Side-chain swaps in a minibinder against citrate lyase acyl carrier protein

The target is the citrate lyase acyl carrier protein of Formimonas warabiya.

Target sequence: MTLLHRTGVAGTEGKNDILVTIEPAEPGAKLSLELTSPVKYEFGNCIESLVGEMLKIYHIMDAKVVLNDKGAWDFTIRARVETAILRAMA

Starting binder, the first baseline: GEAKKILEKLTPEELLKDPEKHAKYLSVIEKATASDIEPDLKAIINFLKKYEKETGNPIVKQMLKVMPDDPEEAHATIKYGLQSLRKALQ

Predicted structure:
């Protein structure tokens, strides 16, 4: 179980980027993912699954995650989520 | 570091002539970027610029498009971008 000490933010609202905000949550609160994306209907489940995979790698059980996607590719999503996680852990 | 020494000895043109060597060197750079060892981001980004100019590779073009100035975000962008590039070249 990894402890988040603060809100971590990475990315931008620019084209092909994703703005990721990760807030600590109380133990037992579980994961709360909020996604805004122009492709939410088509790929929203894929995006959230990718984000969940990253959180699982870091053993994050309880967090509020806000995602503002502007058409990010998978590698960009991974990069912004990891950086936001590391900033929240700092 | 290690990535800078490798990149100083090779050009993208030489790597494109030998696909096996090409994939191996990208894997080395990916691993060096993924480790806790501080990578030479400037050298890696300069290599990526030359690579994109010579190849037009869409993954590398996208990496450069979303490459942030922030070192932490840039490090993660390179890490996951190179992982994606290596997978695409398999």
């Amino acid at each position: 179980m990894t402890l988040l000490h603060r809100t971590g933010v990475a990315g931008t609202e620019g084209k092909n980027d994703i703005l990721v905000t990760i807030e600590p949550a109380e133990p037992g609160a579980k994961l709360s993912l909020e996604l805004t994306s122009p492709v939410k209907y088509e790929f929203g489940n894929c995006i959230e699954s990718l984000v969940g995979e990253m959180l699982k790698i870091y053993h994050i059980m309880d967090a509020k995650v806000v995602l503002n996607d502007k058409g990010a590719w998978d590698f960009t999503i991974r990069a912004r989520v990891e950086t936001a996680i590391l900033r929240a852990m700092a | 570091g290690e990535a800078k020494k490798i990149l100083e000895k090779l050009t993208p043109e030489e790597l494109l002539k030998d696909p096996e060597k090409h994939a191996k060197y990208l894997s080395v750079i990916e691993k060096a970027t993924a480790s806790d060892i501080e990578p030479d981001l400037k050298a890696i980004i300069n290599f990526l610029k030359k690579y994109e100019k010579e190849t037009g590779n869409p993954i590398v073009k996208q990496m450069l498009k979303v490459m942030p100035d922030d070192p932490e975000e840039a490090h993660a962008t390179i890490k996951y971008g190179l992982q994606s590039l290596r997978k695409a070249l398999q």

Every structure and binding effect described here is computed, not measured.

In the binder's fifth helix, Met63 and Val66 rest against target Phe75, and Val66 also meets target Asn16. With M63Y+V66H, would the binder hold on more firmly?

Result: No, it is predicted to hold far less firmly. Tyr63 still touches Phe75, but His66 and binder Gln62 lose it. The bulkier rings probably disturb the fit around this phenylalanine.

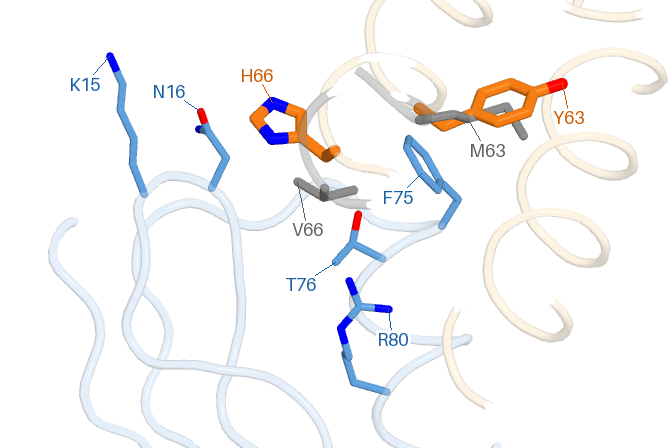
V66H and M63Y near target Lys15, Asn16, Phe75, Thr76 and Arg80, with old side chains gray, new ones orange and target residues blue. Each close-up shows one of several predicted models, with close polar atoms joined by dashes; the description keeps to bonds found in a majority of the models.

Binder Ile59 grazes target Trp73 and Phe75, Gln62 contacts both plus target Asn16, and loop residue Asp70 forms a salt bridge with target Arg87. Is I59Y+Q62L+D70P an improvement?

Result: No, it is a predicted step backward. Tyr59 lies against Trp73 and Leu62 keeps glutamine's partners, but Pro70 cannot pair with Arg87, which may explain the loss.

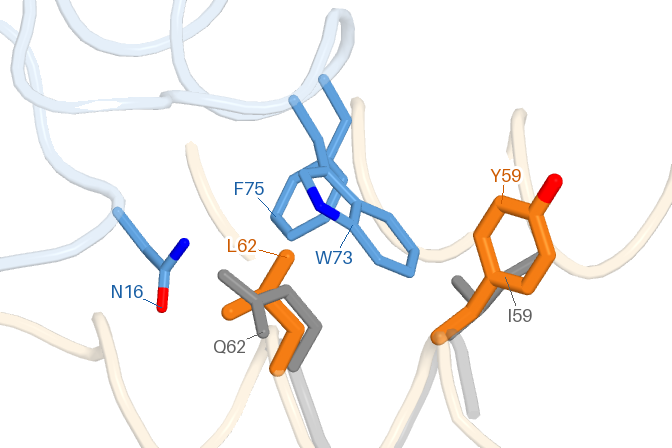
Q62L and I59Y near target Asn16, Trp73 and Phe75.

In the binder's sixth helix, Glu73 pairs with target Arg87 and Lys79 with target Glu82, while Tyr80 nestles among target Met54, Phe75, Arg78, Ala79 and Glu82. Should E73K+K79E+Y80V be avoided?

Result: Yes, predicted binding drops sharply. No reliable pose emerges, but two reversed charges and a missing ring are plausible causes.

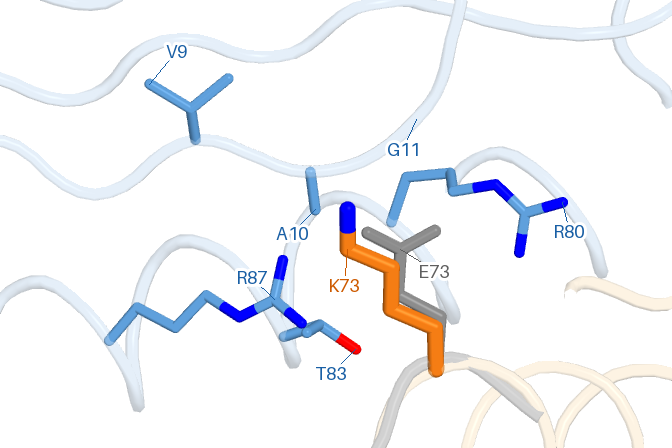
E73K on the baseline's pose, with target Val9, Ala10, Gly11, Arg80, Thr83 and Arg87.

Binder Lys65 and Val66 both contact target Asn16, and Tyr80 hydrogen-bonds to target Glu82. Could K65E+V66L+Y80D cost the binder some grip?

Result: Yes, the modelled grip loosens greatly. Glu65 disengages, Leu66 trades target Phe75 for Asp17, and Asp80 puts a negative charge beside Glu82. Repulsion and lost packing probably both contribute.

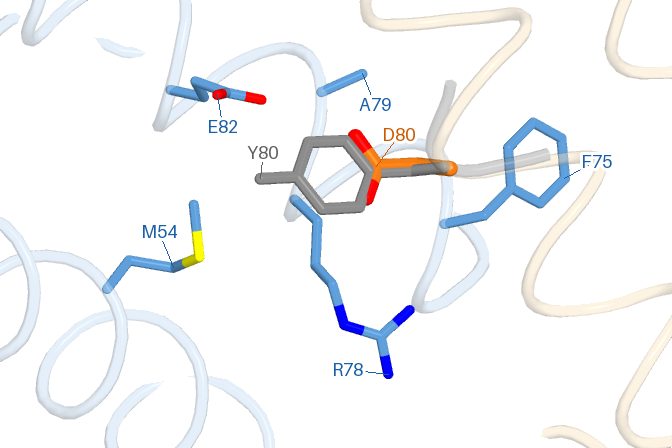
Y80D near target Met54, Phe75, Arg78, Ala79 and Glu82.

Binder Ile59 and Gly81 skim target Phe75, while Glu73 hydrogen-bonds to the backbone of target Gly11. What verdict describes the effect of I59W+E73Y+G81V?

Result: Decline, predicted to be large. The mutant cannot be placed with confidence; perhaps three larger side chains leave no room for the original fit.

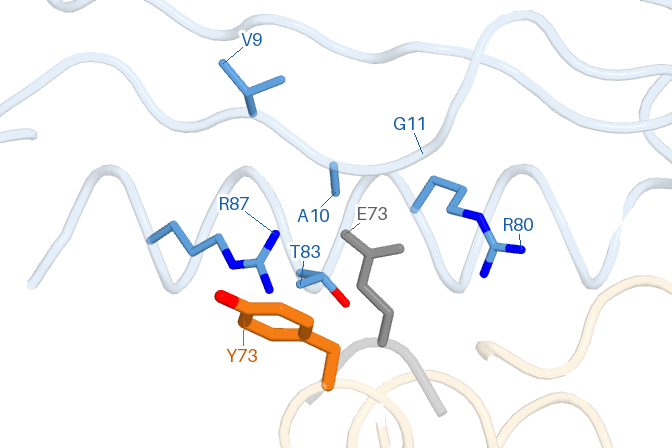
E73Y on the baseline's pose, with target Ala10, Gly11, Thr83 and Arg87.

Binder Lys65 hydrogen-bonds to target Asn16, and Glu72 and Glu73 both pair with target Arg87. Would K65R+E72V+E73F give a firmer hold?

Result: No, the computed hold is much weaker. Arg65 bonds to the backbone of target Lys15, Val72 disengages, and Phe73 leans on target Thr83 and Arg87. Hydrophobic contact apparently cannot replace the salt bridges.

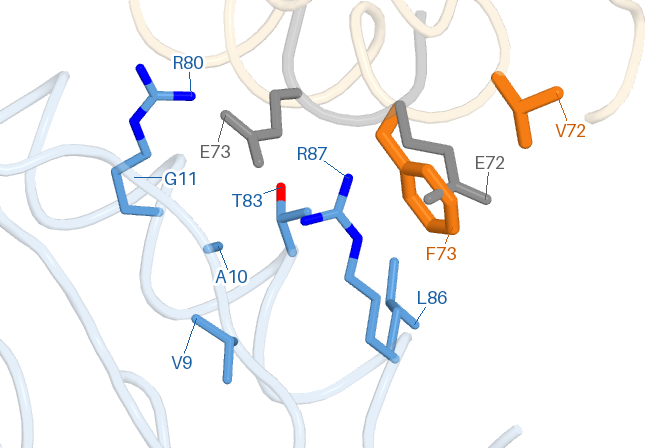
E73F and E72V near target Thr83, Leu86 and Arg87.

Binder Lys65 sits near target Lys15, a like charge, Glu73 reaches target Arg87, and Ser84 brushes target Phe75. Does K65D+E73D+S84Y improve on the baseline?

Result: No, it is predicted to be on par, so the baseline stays. Asp65 loses contact, Asp73 pairs with target Arg80 and hydrogen-bonds to Thr83, and Tyr84 covers target Asp74 and Phe75. The shorter acid seems to compensate by changing partners.

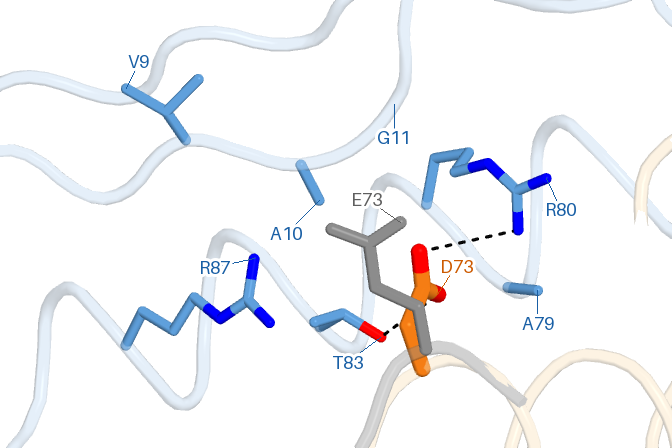
E73D near target Arg80, Thr83 and Arg87.

Binder Met63 touches target Phe75, and Lys65 bonds to target Asn16. Should M63E+K65Y be avoided?

Result: Yes, computed binding falls steeply. Glu63 only grazes Asn16, Tyr65 moves onto Phe75, and binder Gln62 loses its packing. A charge probably suits this aromatic patch less than flexible, oily methionine does.

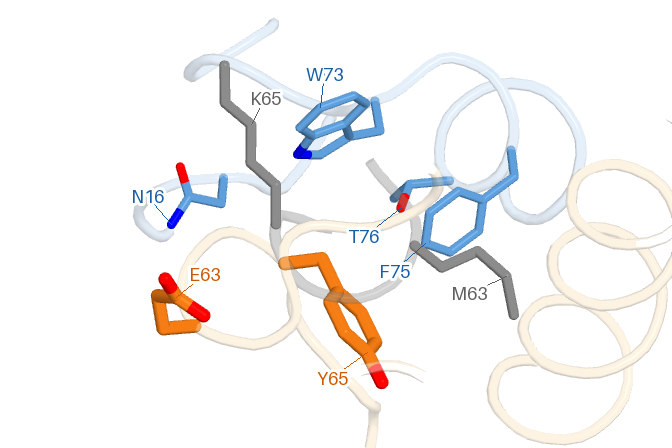
K65Y and M63E near target Asn16, Trp73, Phe75 and Thr76, with the old binder laid onto the new pose.

Binder Pro68, in a loop, skims target Arg80, Ala76 rests on target Ala79, and Gly81 lies just beside target Phe75. Could P68D+A76M+G81L loosen the grip?

Result: Yes, the predicted grip is far looser. Asp68 has no lasting partner, Met76 adds target Glu82, and Leu81 presses on Phe75. Binder Gln62 loses that ring and Lys65 its hydrogen bond, suggesting that added bulk displaces the fifth helix.

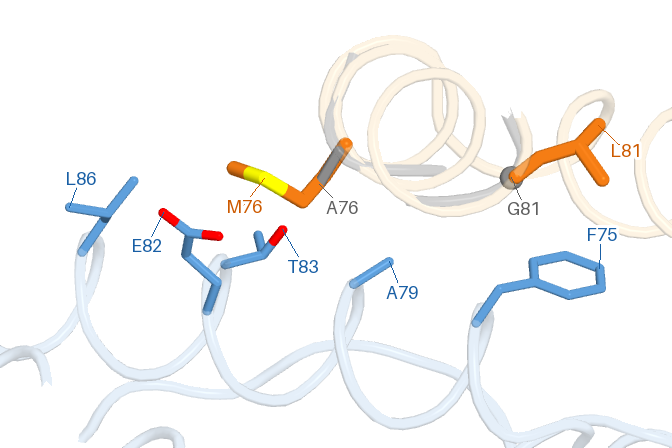
A76M and G81L near target Phe75, Ala79 and Glu82.

Binder Ala32, in a loop, and Asn46, in the fourth helix, make no lasting contact with the target. What verdict describes the effect of A32S+N46D?

Result: Improvement, as computed, and this mutant becomes the baseline. Neither new residue engages the target, so the contacts do not explain the gain.

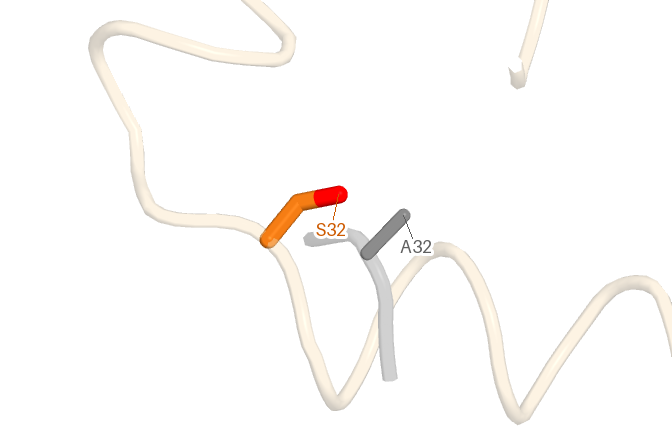
A32S, with the old binder laid onto the new pose and no target residue close enough to draw.

Binder Asp70 and Glu73 share target Arg87, and Gly81 borders target Phe75. With D70E+E73W+G81E, would the binder hold on more firmly?

Result: No, it is expected to hold far less firmly. No dependable pose is found. Tryptophan in a polar site and an acid beside Phe75 are both suspects.

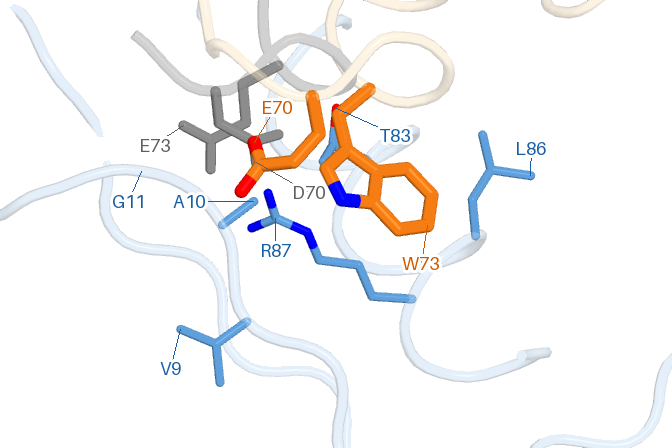
E73W and D70E near target Gly11, Thr83, Leu86 and Arg87.

Binder Ile59 only just reaches target Trp73 and Phe75, while Lys65 sits by target Lys15 and Asn16. Is I59L+K65R an improvement?

Result: No, predicted binding is level, and neither swap is kept. Leu59 meets both rings more fully, without evident benefit. Arg65 preserves both the hydrogen bond and the like-charge encounter, so it probably changes little.

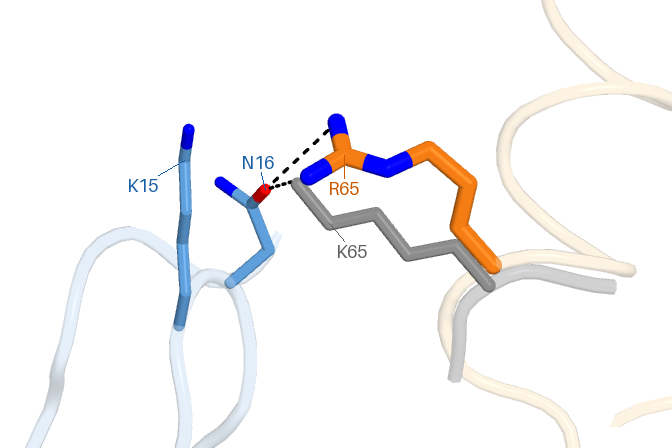
K65R near target Lys15 and Asn16.

Binder Met63 lies against target Phe75, which Gly81 scarcely reaches. Should M63F+G81N be avoided?

Result: Yes, modelled binding drops a long way. The pose is too uncertain to assign contacts, though crowding around Phe75 would fit the earlier swaps at both positions.

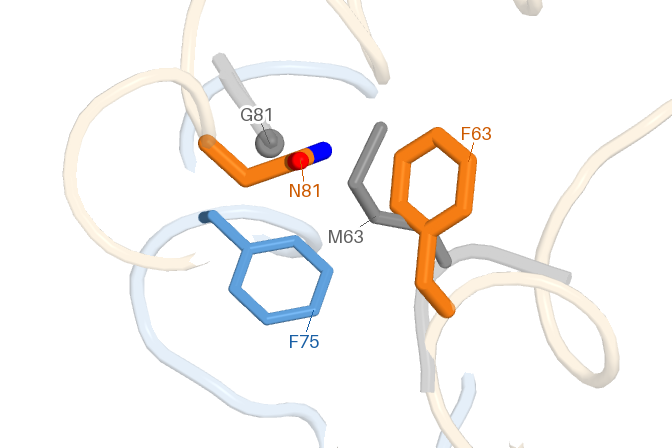
G81N and M63F near target Phe75.

Binder Ser35 has no stable target contact, whereas Tyr80 sits against target Phe75 and its neighbours, with Gly81 alongside. Could S35L+Y80L+G81I cost some grip?

Result: Yes, the computed grip weakens greatly. No trustworthy pose results. Leucine lacks tyrosine's ring and hydroxyl, and isoleucine may fill space that Phe75 needs.

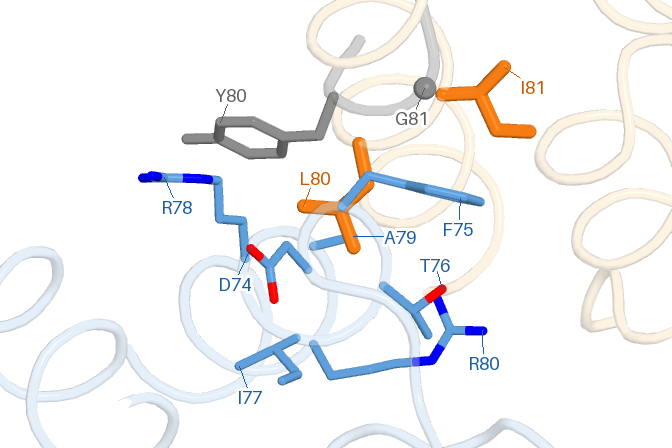
Y80L and G81I on the baseline's pose, with target Asp74 through Arg80.

Binder Glu73 pairs with target Arg87, and Tyr80 bonds to target Glu82. What does E73R+Y80L bring?

Result: Decline, and a steep one in the prediction. The pose is again uncertain. Arg73 would probably face repulsion from target Arg80 and Arg87, while Leu80 cannot supply the hydrogen bond.

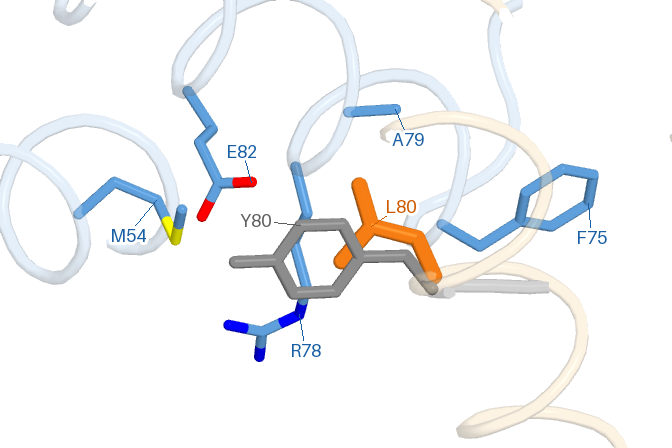
Y80L on the baseline's pose, with target Met54, Phe75, Arg78, Ala79 and Glu82.

Binder Lys65 bonds to target Asn16, and Glu73 contacts target Ala10, Gly11, Thr83 and Arg87. Would K65N+E73N make the hold firmer?

Result: No, the predicted hold is about the same, and the baseline stands. Asn65 makes only glancing contact, while Asn73 hydrogen-bonds to target Arg80 and Thr83. A small polar residue can apparently stand in for the acid.

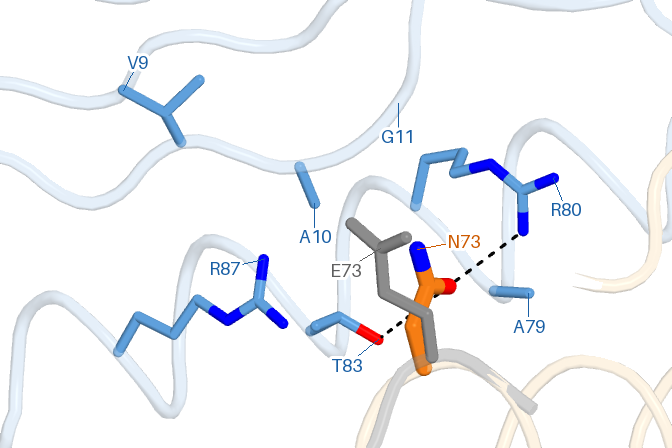
E73N near target Arg80, Thr83 and Arg87.

Binder Tyr25, in the third helix, and Pro71, in the sixth, have no lasting target partners; Ala76 touches target Ala79. Does Y25L+P71S+A76G improve on the baseline?

Result: Yes, it is a predicted improvement and becomes the baseline. Leu25 and Ser71 stay off the interface, Gly76 hardly meets Ala79, and binder Glu72 now lies against target Arg87. Glycine may let the helix settle closer, but no single swap can be credited.

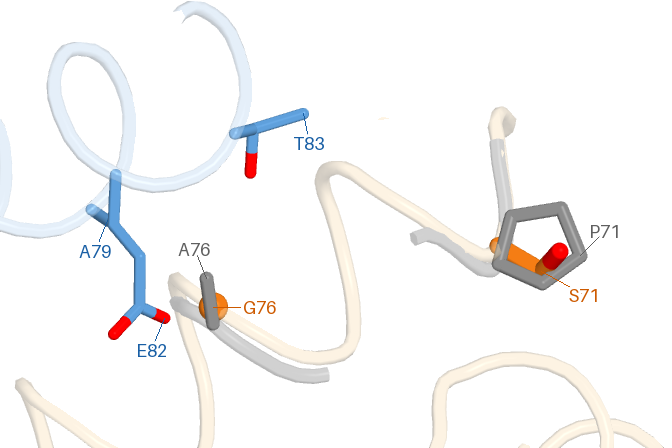
A76G and P71S near target Ala79, Glu82 and Thr83.

Binder Gln62 rests on target Trp73 and Phe75, which Ile59 only brushes. Should I59L+Q62N be avoided?

Result: Not necessarily; it is computed to be neutral, though it is not carried forward. Both new residues contact both rings, suggesting that this patch accepts conservative swaps.

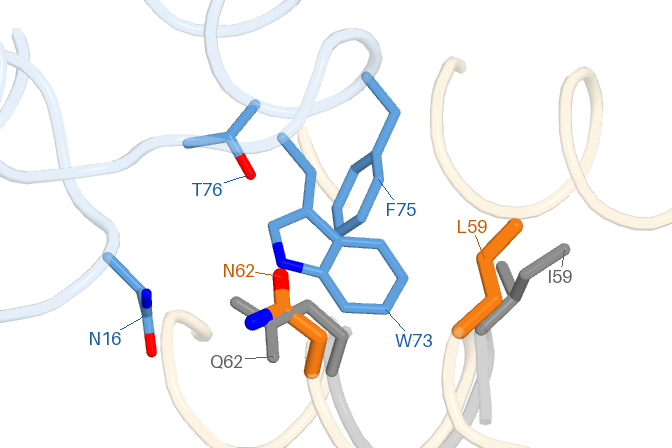
Q62N and I59L near target Asn16, Trp73, Phe75 and Thr76.

Binder loop residues Asp18 and Ser32 lie off the interface, and Gly76 faces target Ala79. Could D18R+S32A+G76R loosen the grip?

Result: Yes, the modelled grip is much looser. Arg18 and Ala32 remain unengaged. Arg76 gains a salt bridge to target Glu82, but binder Glu72 loses its packing against target Arg87. Bulk at 76 may prop the helix away, though the other swaps could also matter.

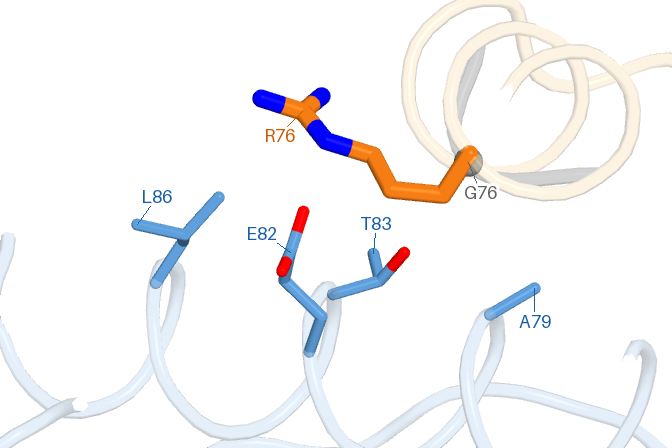
G76R near target Ala79, Glu82, Thr83 and Leu86.

The best design carries Y25L+A32S+N46D+P71S+A76G. It is predicted to bind far better than the start, with a confidently modelled interface.

Final sequence: GEAKKILEKLTPEELLKDPEKHAKLLSVIEKSTASDIEPDLKAIIDFLKKYEKETGNPIVKQMLKVMPDDSEEAHGTIKYGLQSLRKALQ

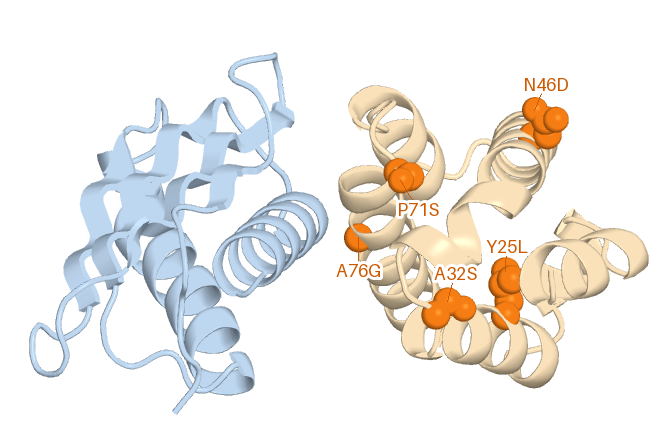
The final complex, with the target pale blue, the binder pale orange and side chains that differ from the start as orange spheres.

The predictions favor keeping binder Gln62, Met63 and Val66 around target Phe75, and Tyr80 against that ring and hydrogen-bonded to target Glu82. They also favor complementary charges: binder Asp70, Glu72 and Glu73 around target Arg87, and binder Lys79 opposite Glu82. Binder Thr77 and the Val66 backbone add hydrogen bonds to target Arg80. Binder position 73 appears to tolerate aspartate or asparagine, and position 65 several polar residues.

Because swaps always came in groups, rules for single positions are inferences. On the binder, the predictions favor staying small at 76 and keeping glycine at 81, and they argue against rings or positive charges at 73, rings or acids at 63, larger residues at 66, and giving up the tyrosine at 80.